The starting design is an antibody Fv modelled against a DUF2934 domain-containing protein from Chromatiaceae.

Target: MNVDPNDSPTPEQRHEMIEIAAYYLAECRGFSSEEAESDWFAAERVIDALIAERRLDRSMERERRSVAIRNALVIQES

Starting design: VH: QVQLVQSGAEVKKPGASVKVSCKASGYNTDGYAISWVRQAPGQGIEWMGWILTYSGKTNYAQKVQGRVTMTTDRSTSTAYMDLRSLRSDDTAVYYCARAFYYSSGDGYLITGFDVWGQGTTVTVSS VL: DVVMTQSPLSLPVTLGQPASISCRSSQSFLDSRAKAYFNWFQQRPGQSPRRLIYKVSDRASGVPDRFSGSGSGTDFTLKISRVEAEDVGFYYCMQMLQIPFTFGGGTKVEIK

Folding the sequences together gives this model.
Amino acid sequence: MNVDPNDSPTPEQRHEMIEIAAYYLAECRGFSSEEAESDWFAAERVIDALIAERRLDRSMERERRSVAIRNALVIQES
Amino acid sequence: QVQLVQSGAEVKKPGASVKVSCKASGYNTDGYAISWVRQAPGQGIEWMGWILTYSGKTNYAQKVQGRVTMTTDRSTSTAYMDLRSLRSDDTAVYYCARAFYYSSGDGYLITGFDVWGQGTTVTVSS
Amino acid sequence: DVVMTQSPLSLPVTLGQPASISCRSSQSFLDSRAKAYFNWFQQRPGQSPRRLIYKVSDRASGVPDRFSGSGSGTDFTLKISRVEAEDVGFYYCMQMLQIPFTFGGGTKVEIK
Repeated sequence: MNVDPNDSPTPEQRHEMIEIAAYYLAECRGFSSEEAESDWFAAERVIDALIAERRLDRSMERERRSVAIRNALVIQES
Repeated sequence: QVQLVQSGAEVKKPGASVKVSCKASGYNTDGYAISWVRQAPGQGIEWMGWILTYSGKTNYAQKVQGRVTMTTDRSTSTAYMDLRSLRSDDTAVYYCARAFYYSSGDGYLITGFDVWGQGTTVTVSS
Repeated sequence: DVVMTQSPLSLPVTLGQPASISCRSSQSFLDSRAKAYFNWFQQRPGQSPRRLIYKVSDRASGVPDRFSGSGSGTDFTLKISRVEAEDVGFYYCMQMLQIPFTFGGGTKVEIK
């Protein structure tokens, strides 16, 4: 079943989710500023994939978003 | 190439205000912050605050709280620092610097300062 | 506020000789992520600052390998193994551990 467009994260929510994903990627690299831009782009790709898979939506609580994002980053690296 | 280009020098009288611009180019600003610092003649460097480019969230140094406003215009990739009620000891070179930030759950972790603007001299004299 | 104390304030060095700059923080960098909050900047005469070292010991892009940083806790050191004429200027340590972000008072390196 197709994702209802009204269930998708808002642009502001998407940005916040990318900030969270970027944090976890940077943490793995020890917060190296030399890689911050590539971490941001990688975070964008993961978040947009999760939205497309309906694993992130407008109604999800912040804590659950953070867990889903962290888990997705671990799985994709394996 | 990543650049921060600032507005030109300003001469002001005490009590006036100044608005310094910092135009970013060569990168997508949405994932970054801009931090502002200043350097009085012959002195060290003093941090004034930061602004998150996408959300517009700010944090100001207590010493300038109440007199400073930082804003961004995402359509022009330009950050602004407005300092009001100027005093002679606000005479300084003002710099913007690019910073990275991350959401740590309770707030923001700021690091970087990897690219700096060329500086804007603000002179406050009667 | 976290006070960053640099020494020496003035460092005349013979060309080709080593230079060493100390920075002491009034607060310890104990967090495992604390290294991300400590940097060194170089400011050549008439120029804006540039980042020299980040994460205590990592050289920024384009910085020669004669520059090295080290330290932990409250004590940090920037070393220049062989000072060149282009190294003249001011050097600042900076903490971003807590607001307000603070810089050391600066060390002027000059060729004697």

Antibody residues are marked VH or VL and numbered sequentially along each chain; unmarked residues are the target's. The VH CDR-H3 loop lies along a helix bearing Glu19 and Tyr23, while VH Asp30 and VH Tyr54 meet His15. VL covers the loop from Phe31 to Glu34. All structures and outcomes here are computed, not measured.

## Step 1

VH Leu109 packs against Tyr23 and Phe31, and VL Lys55 against Ser32. What do VH Leu109Phe and VL Lys55Leu do?

Result: The ranking barely moves, so neither is kept. VL Leu55 adds contact with Phe31 while VH Phe109 loses Tyr23, perhaps an even trade.

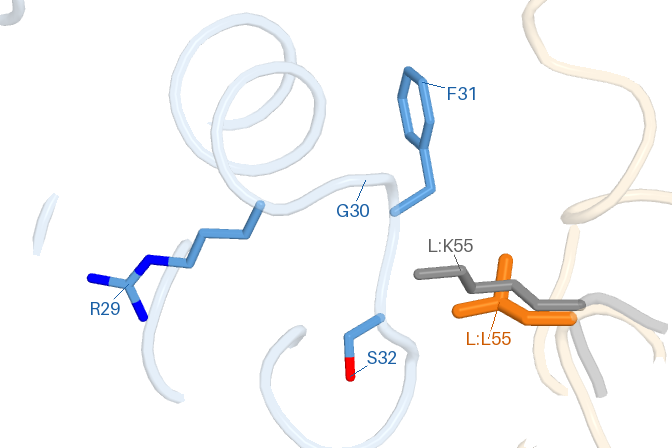
VL Lys55Leu beside Phe31 and Ser32, with the old side chain gray, the new one orange and target residues blue. Each close-up shows one of several predicted models, with close polar atoms joined by dashes; the text goes by what most predictions agree on, which may be fewer bonds.

## Step 2

VH Gly31 grazes His15 and Trp40, and VL Ala60 grazes Glu34. How do VH Gly31Tyr and VL Ala60Val fare?

Result: The pair is predicted to boost binding and is carried forward. VH Tyr31 packs against Trp40 and Phe41 and hydrogen-bonds to Glu44, while VL Val60 remains peripheral. VH Tyr101 gains Trp40, and VH Tyr102 loses Phe31. A ring with a hydroxyl plausibly suits this aromatic patch with its acidic edge, though neither mutation is tested alone.

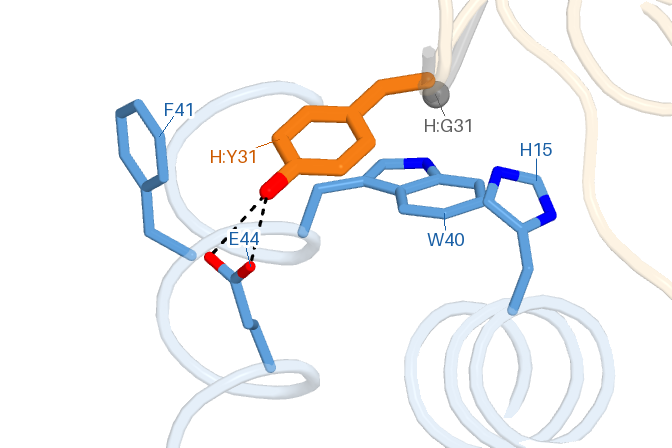
VH Gly31Tyr with His15, Trp40, Phe41 and Glu44.

## Step 3

VH Tyr32 brushes Glu37, and VH Ser103 rests on Glu19. What follows from VH Tyr32Asn and VH Ser103Gln?

Result: The variant ties with the best design so far and is dropped. VH Gln103 hydrogen-bonds to Glu19 and Arg62, and VH Tyr31 gains His15. However, VH Asn32 has no steady contact and VH Phe100 loses Ser33, which may offset those gains.

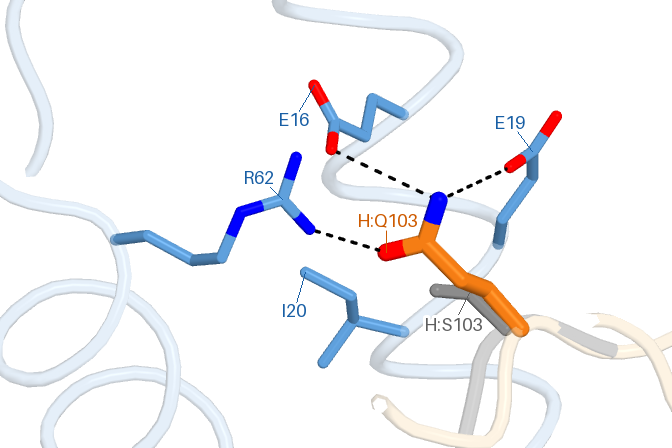
VH Ser103Gln near Glu19 and Arg62.

## Step 4

VH Tyr54 packs on His15 and hydrogen-bonds to the Pro11 backbone, whereas VL Tyr37 has no steady target contact. What happens with VH Tyr54Glu and VL Tyr37Leu?

Result: This design ranks far lower and is discarded. It cannot be placed reliably on the target, so its contacts are unknown. Losing the ring against His15 is one possible cause.

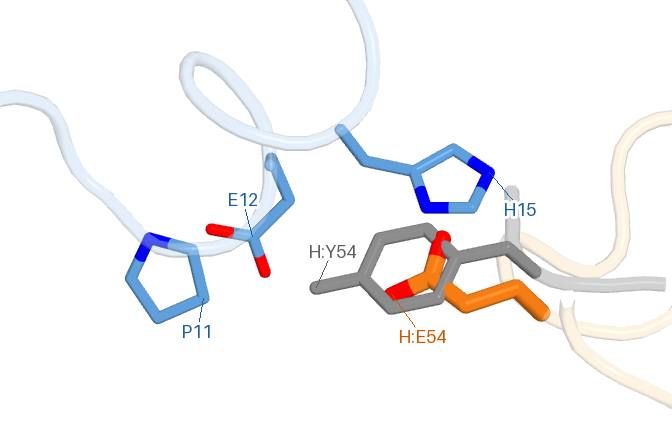
VH Tyr54Glu near Pro11, Glu12 and His15.

## Step 5

VH Tyr54 still meets Pro11 and His15, while VH Gly105 makes no lasting contact. How do VH Tyr54Asp and VH Gly105Asn compare?

Result: They are predicted to diminish binding sharply and are dropped, with no dependable pose. Aspartate lacks tyrosine's reach and flat face, and nearby Glu12 might also repel it.

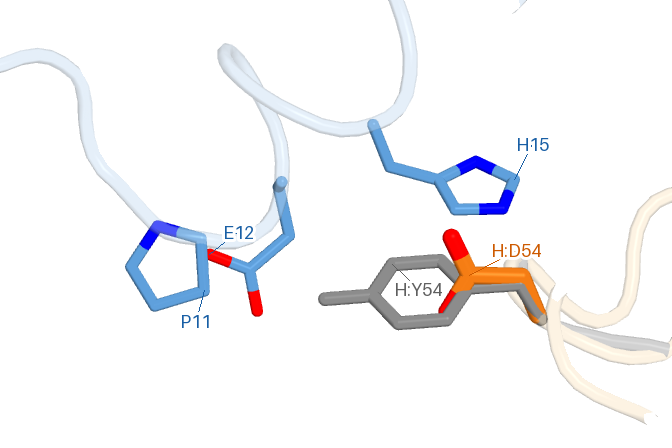
VH Tyr54Asp, overlaid on the earlier design's pose, near Pro11, Glu12 and His15.

## Step 6

VH Tyr101 hydrogen-bonds to Glu19 and packs against it and Trp40. VL Arg33 hydrogen-bonds to Tyr23 and lies on Phe31. What about VH Tyr101Leu with VL Arg33Leu?

Result: The pair ranks lower and is set aside, its placement uncertain. Leucine side chains cannot hydrogen-bond, so either lost bond could matter.

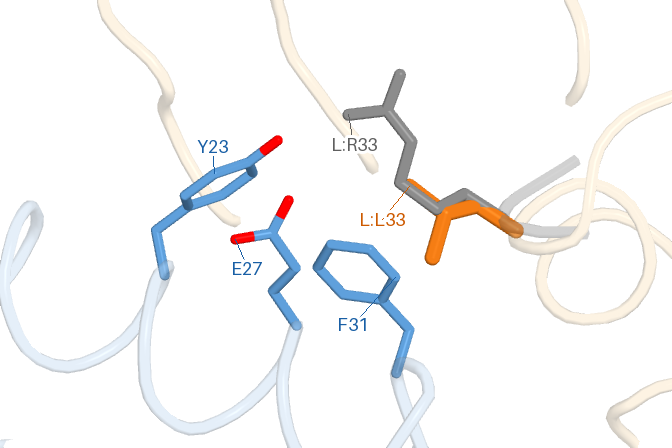
VL Arg33Leu near Tyr23, Glu27 and Phe31.

## Step 7

VH Tyr31 engages Trp40, Phe41 and Glu44, and VH Tyr32 skims Glu37. What comes of VH Tyr31Trp and VH Tyr32Arg?

Result: Predicted binding is about unchanged, and neither is kept. VH Trp31 retains only Trp40, which VH Tyr101 loses, and VH Arg32 still just skims Glu37. The thinner contacts do not explain the tie, though a ring on Trp40 may be enough.

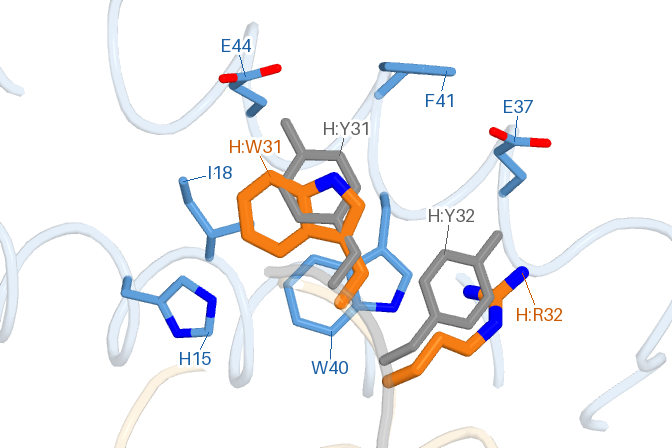
VH Tyr31Trp and VH Tyr32Arg with Glu37, Trp40, Phe41 and Glu44.

## Step 8

VH Phe100 packs against Ser33 and Ala36, and VH Tyr54 against His15. Where do VH Tyr54Leu and VH Phe100Leu leave the design?

Result: It ranks much lower, lacks a trustworthy pose and is dropped. Leucine is hydrophobic but may be a poor stand-in for a flat ring at either site.

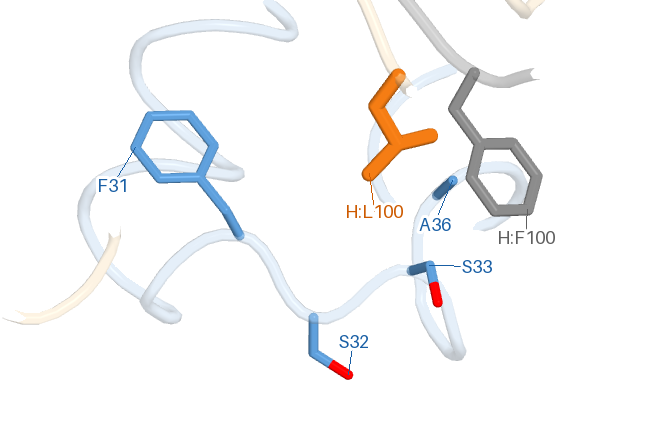
VH Phe100Leu near Ser33 and Ala36.

## Step 9

VH Ser104 sits against Tyr23, and VH Tyr54 against Pro11 and His15. What if VH Tyr54Leu comes with VH Ser104Phe?

Result: The pair is predicted to diminish binding greatly and is rejected, with no reliable placement. Phenylalanine might crowd Tyr23, but the change shared with the other steep falls is the loss of VH Tyr54.

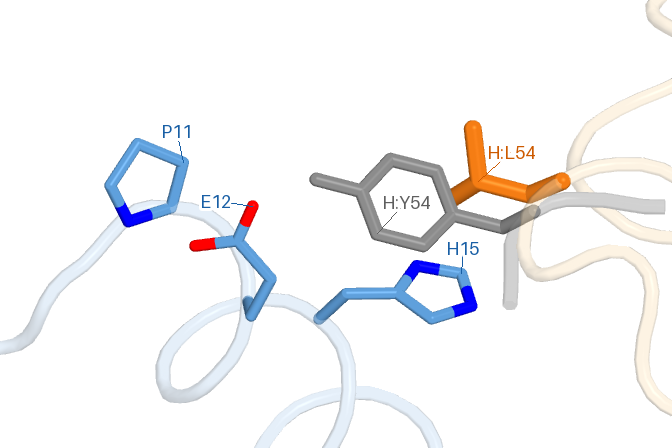
VH Tyr54Leu near Pro11, Glu12 and His15.

## Step 10

VH Tyr102 covers Ala22, Tyr23 and Ala26, while VH Gly105 has no steady partner. What do VH Tyr102Ala and VH Gly105Asp change?

Result: The ranking holds level, and both are dropped. VH Ala102 keeps Ala22 and Tyr23, and VH Asp105 grazes Ser66. New hydrogen bonds, from VH Ser103 to Glu19 and Arg62 and from the VH Ser104 backbone to Arg62, may compensate for the missing ring.

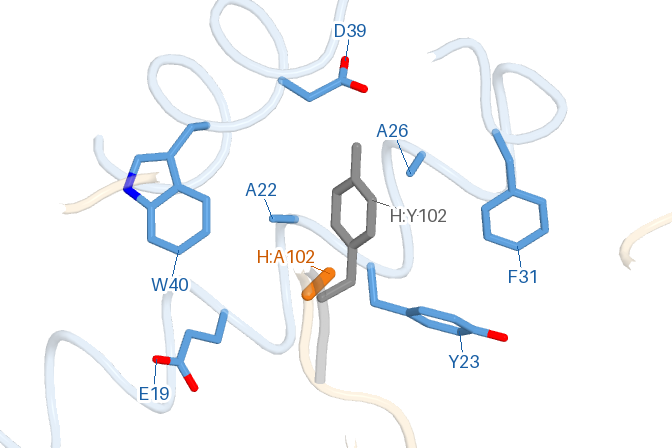
VH Tyr102Ala with Ala22, Tyr23 and Ala26.

## Step 11

VH Leu109 packs on Phe31, and the framework residue VL Tyr54 on Ser32 and Glu34. How do VH Leu109Asp and VL Tyr54Gly perform?

Result: They rank about the same and are not kept. VH Asp109 only brushes Tyr23, and VL Gly54 has no steady contact, suggesting that the lost packing contributes little.

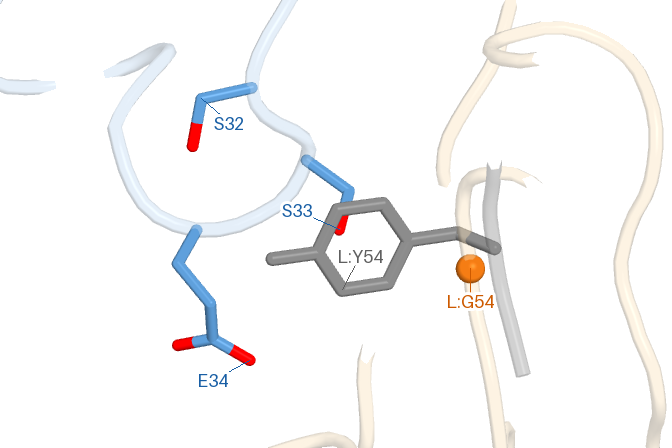
VL Tyr54Gly beside Ser32, Ser33 and Glu34.

## Step 12

VH Tyr54 touches Pro11 and His15, while VL Arg59 has no stable target contact. What is the effect of VH Tyr54Met and VL Arg59Lys?

Result: The variant ranks far lower, cannot be docked with confidence and is discarded. The VL change is conservative, so suspicion falls on VH Met54. Like the acids and leucine, it lacks tyrosine's ring and hydroxyl.

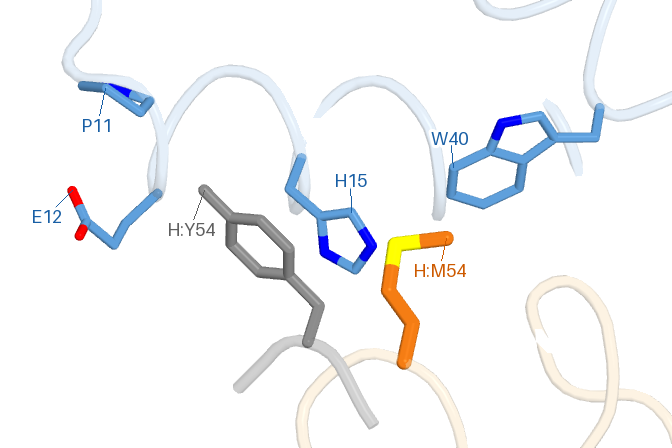
VH Tyr54Met near Pro11, His15 and Trp40.

## Step 13

VH Ser104 packs against Tyr23. What does VH Ser104Ala do alone?

Result: It is predicted to boost binding and joins the best design so far. VH Ala104 stays on Tyr23, VL Arg33 now packs there too, and VH Ser103 gains a backbone-to-backbone hydrogen bond with Glu19 and a bond to Arg62. A methyl group probably suits the ring better than a hydroxyl does, and may help the loop settle.

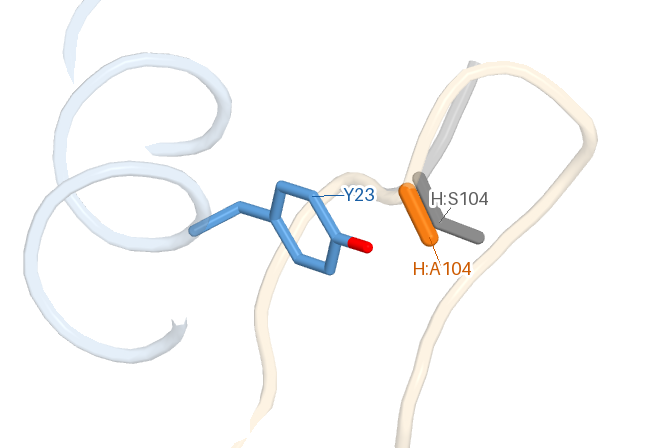
VH Ser104Ala against Tyr23.

## Step 14

VH Tyr27 grazes Glu37, and VH Phe100 rests on Ser33 and Ala36. What happens with VH Tyr27His and VH Phe100Asn?

Result: Predicted binding hardly changes, and neither is kept. VH His27 makes no steady contact, and VH Asn100 retains only Ala36. The VH Phe100 ring seems dispensable, pointing again to the loss of VH Tyr54 in step 8.

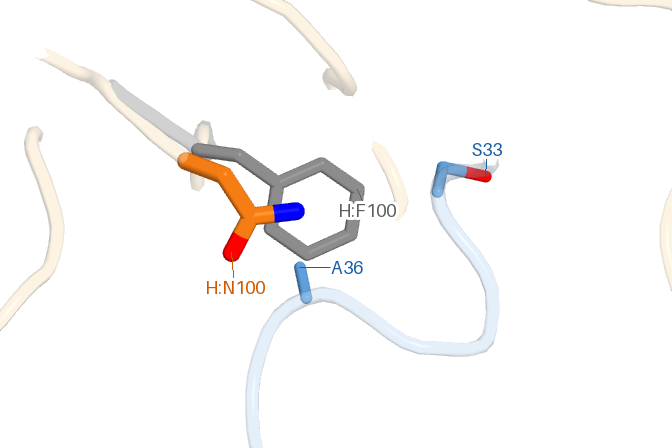
VH Phe100Asn near Ser33 and Ala36.

## Step 15

VH Gly105 lightly touches Arg62, and VH Thr111 has no lasting contact. How do VH Gly105Trp and VH Thr111Ile fare?

Result: The pair ranks higher and is kept. VH Trp105 packs on Tyr23, VH Ile111 packs on Phe31, and the VH Ala104 backbone hydrogen-bonds to Arg62. Covering both target rings with nonpolar surface likely helps, though the credit cannot be divided.

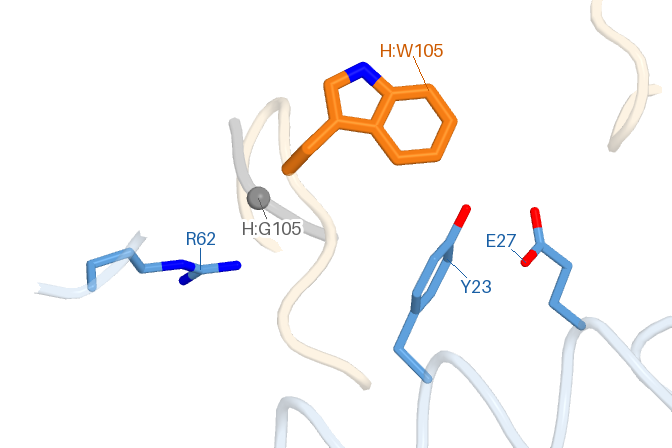
VH Gly105Trp with Tyr23, Glu27 and Arg62.

## What this target wants

The best design overall carries VH Gly31Tyr, VH Ser104Ala, VH Gly105Trp, VH Thr111Ile and VL Ala60Val. It ranks far higher than the start, and its predicted interface is moderately confident.

Final design: VH: QVQLVQSGAEVKKPGASVKVSCKASGYNTDYYAISWVRQAPGQGIEWMGWILTYSGKTNYAQKVQGRVTMTTDRSTSTAYMDLRSLRSDDTAVYYCARAFYYSAWDGYLIIGFDVWGQGTTVTVSS VL: DVVMTQSPLSLPVTLGQPASISCRSSQSFLDSRAKAYFNWFQQRPGQSPRRLIYKVSDRVSGVPDRFSGSGSGTDFTLKISRVEAEDVGFYYCMQMLQIPFTFGGGTKVEIK

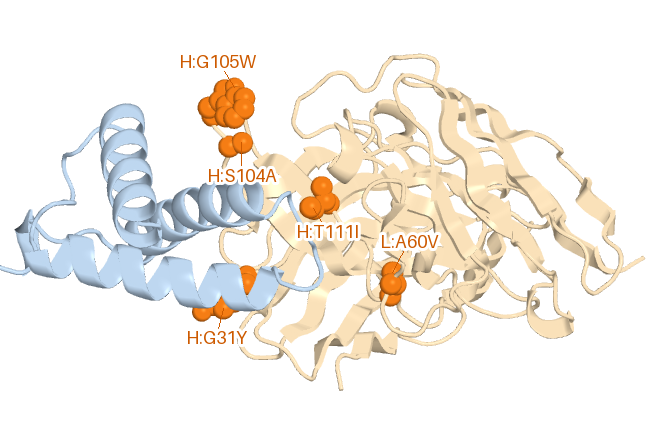
The final complex, with the target pale blue, the binder pale orange and side chains that differ from the start as orange spheres.

The predictions favor aromatic and nonpolar cover for the target's rings: VH Tyr54 on His15, an aromatic at VH 31 on Trp40, small VH Ala104 and bulky VH Trp105 on Tyr23, and VH Ile111 on Phe31. They also favor keeping hydrogen-bond partners for Glu19 and Arg62, supplied by VH Tyr101 and VH Ser103. VH Phe100, VH Tyr102, VH Leu109 and VL Tyr54 appear more tolerant of change.

Above all, they argue against replacing VH Tyr54 with acidic or aliphatic residues, although every such change came with a second mutation. Its packing may matter most, since the final model lacks its bond to Pro11. Swapping VH Tyr101 and VL Arg33 together for leucine is also disfavored.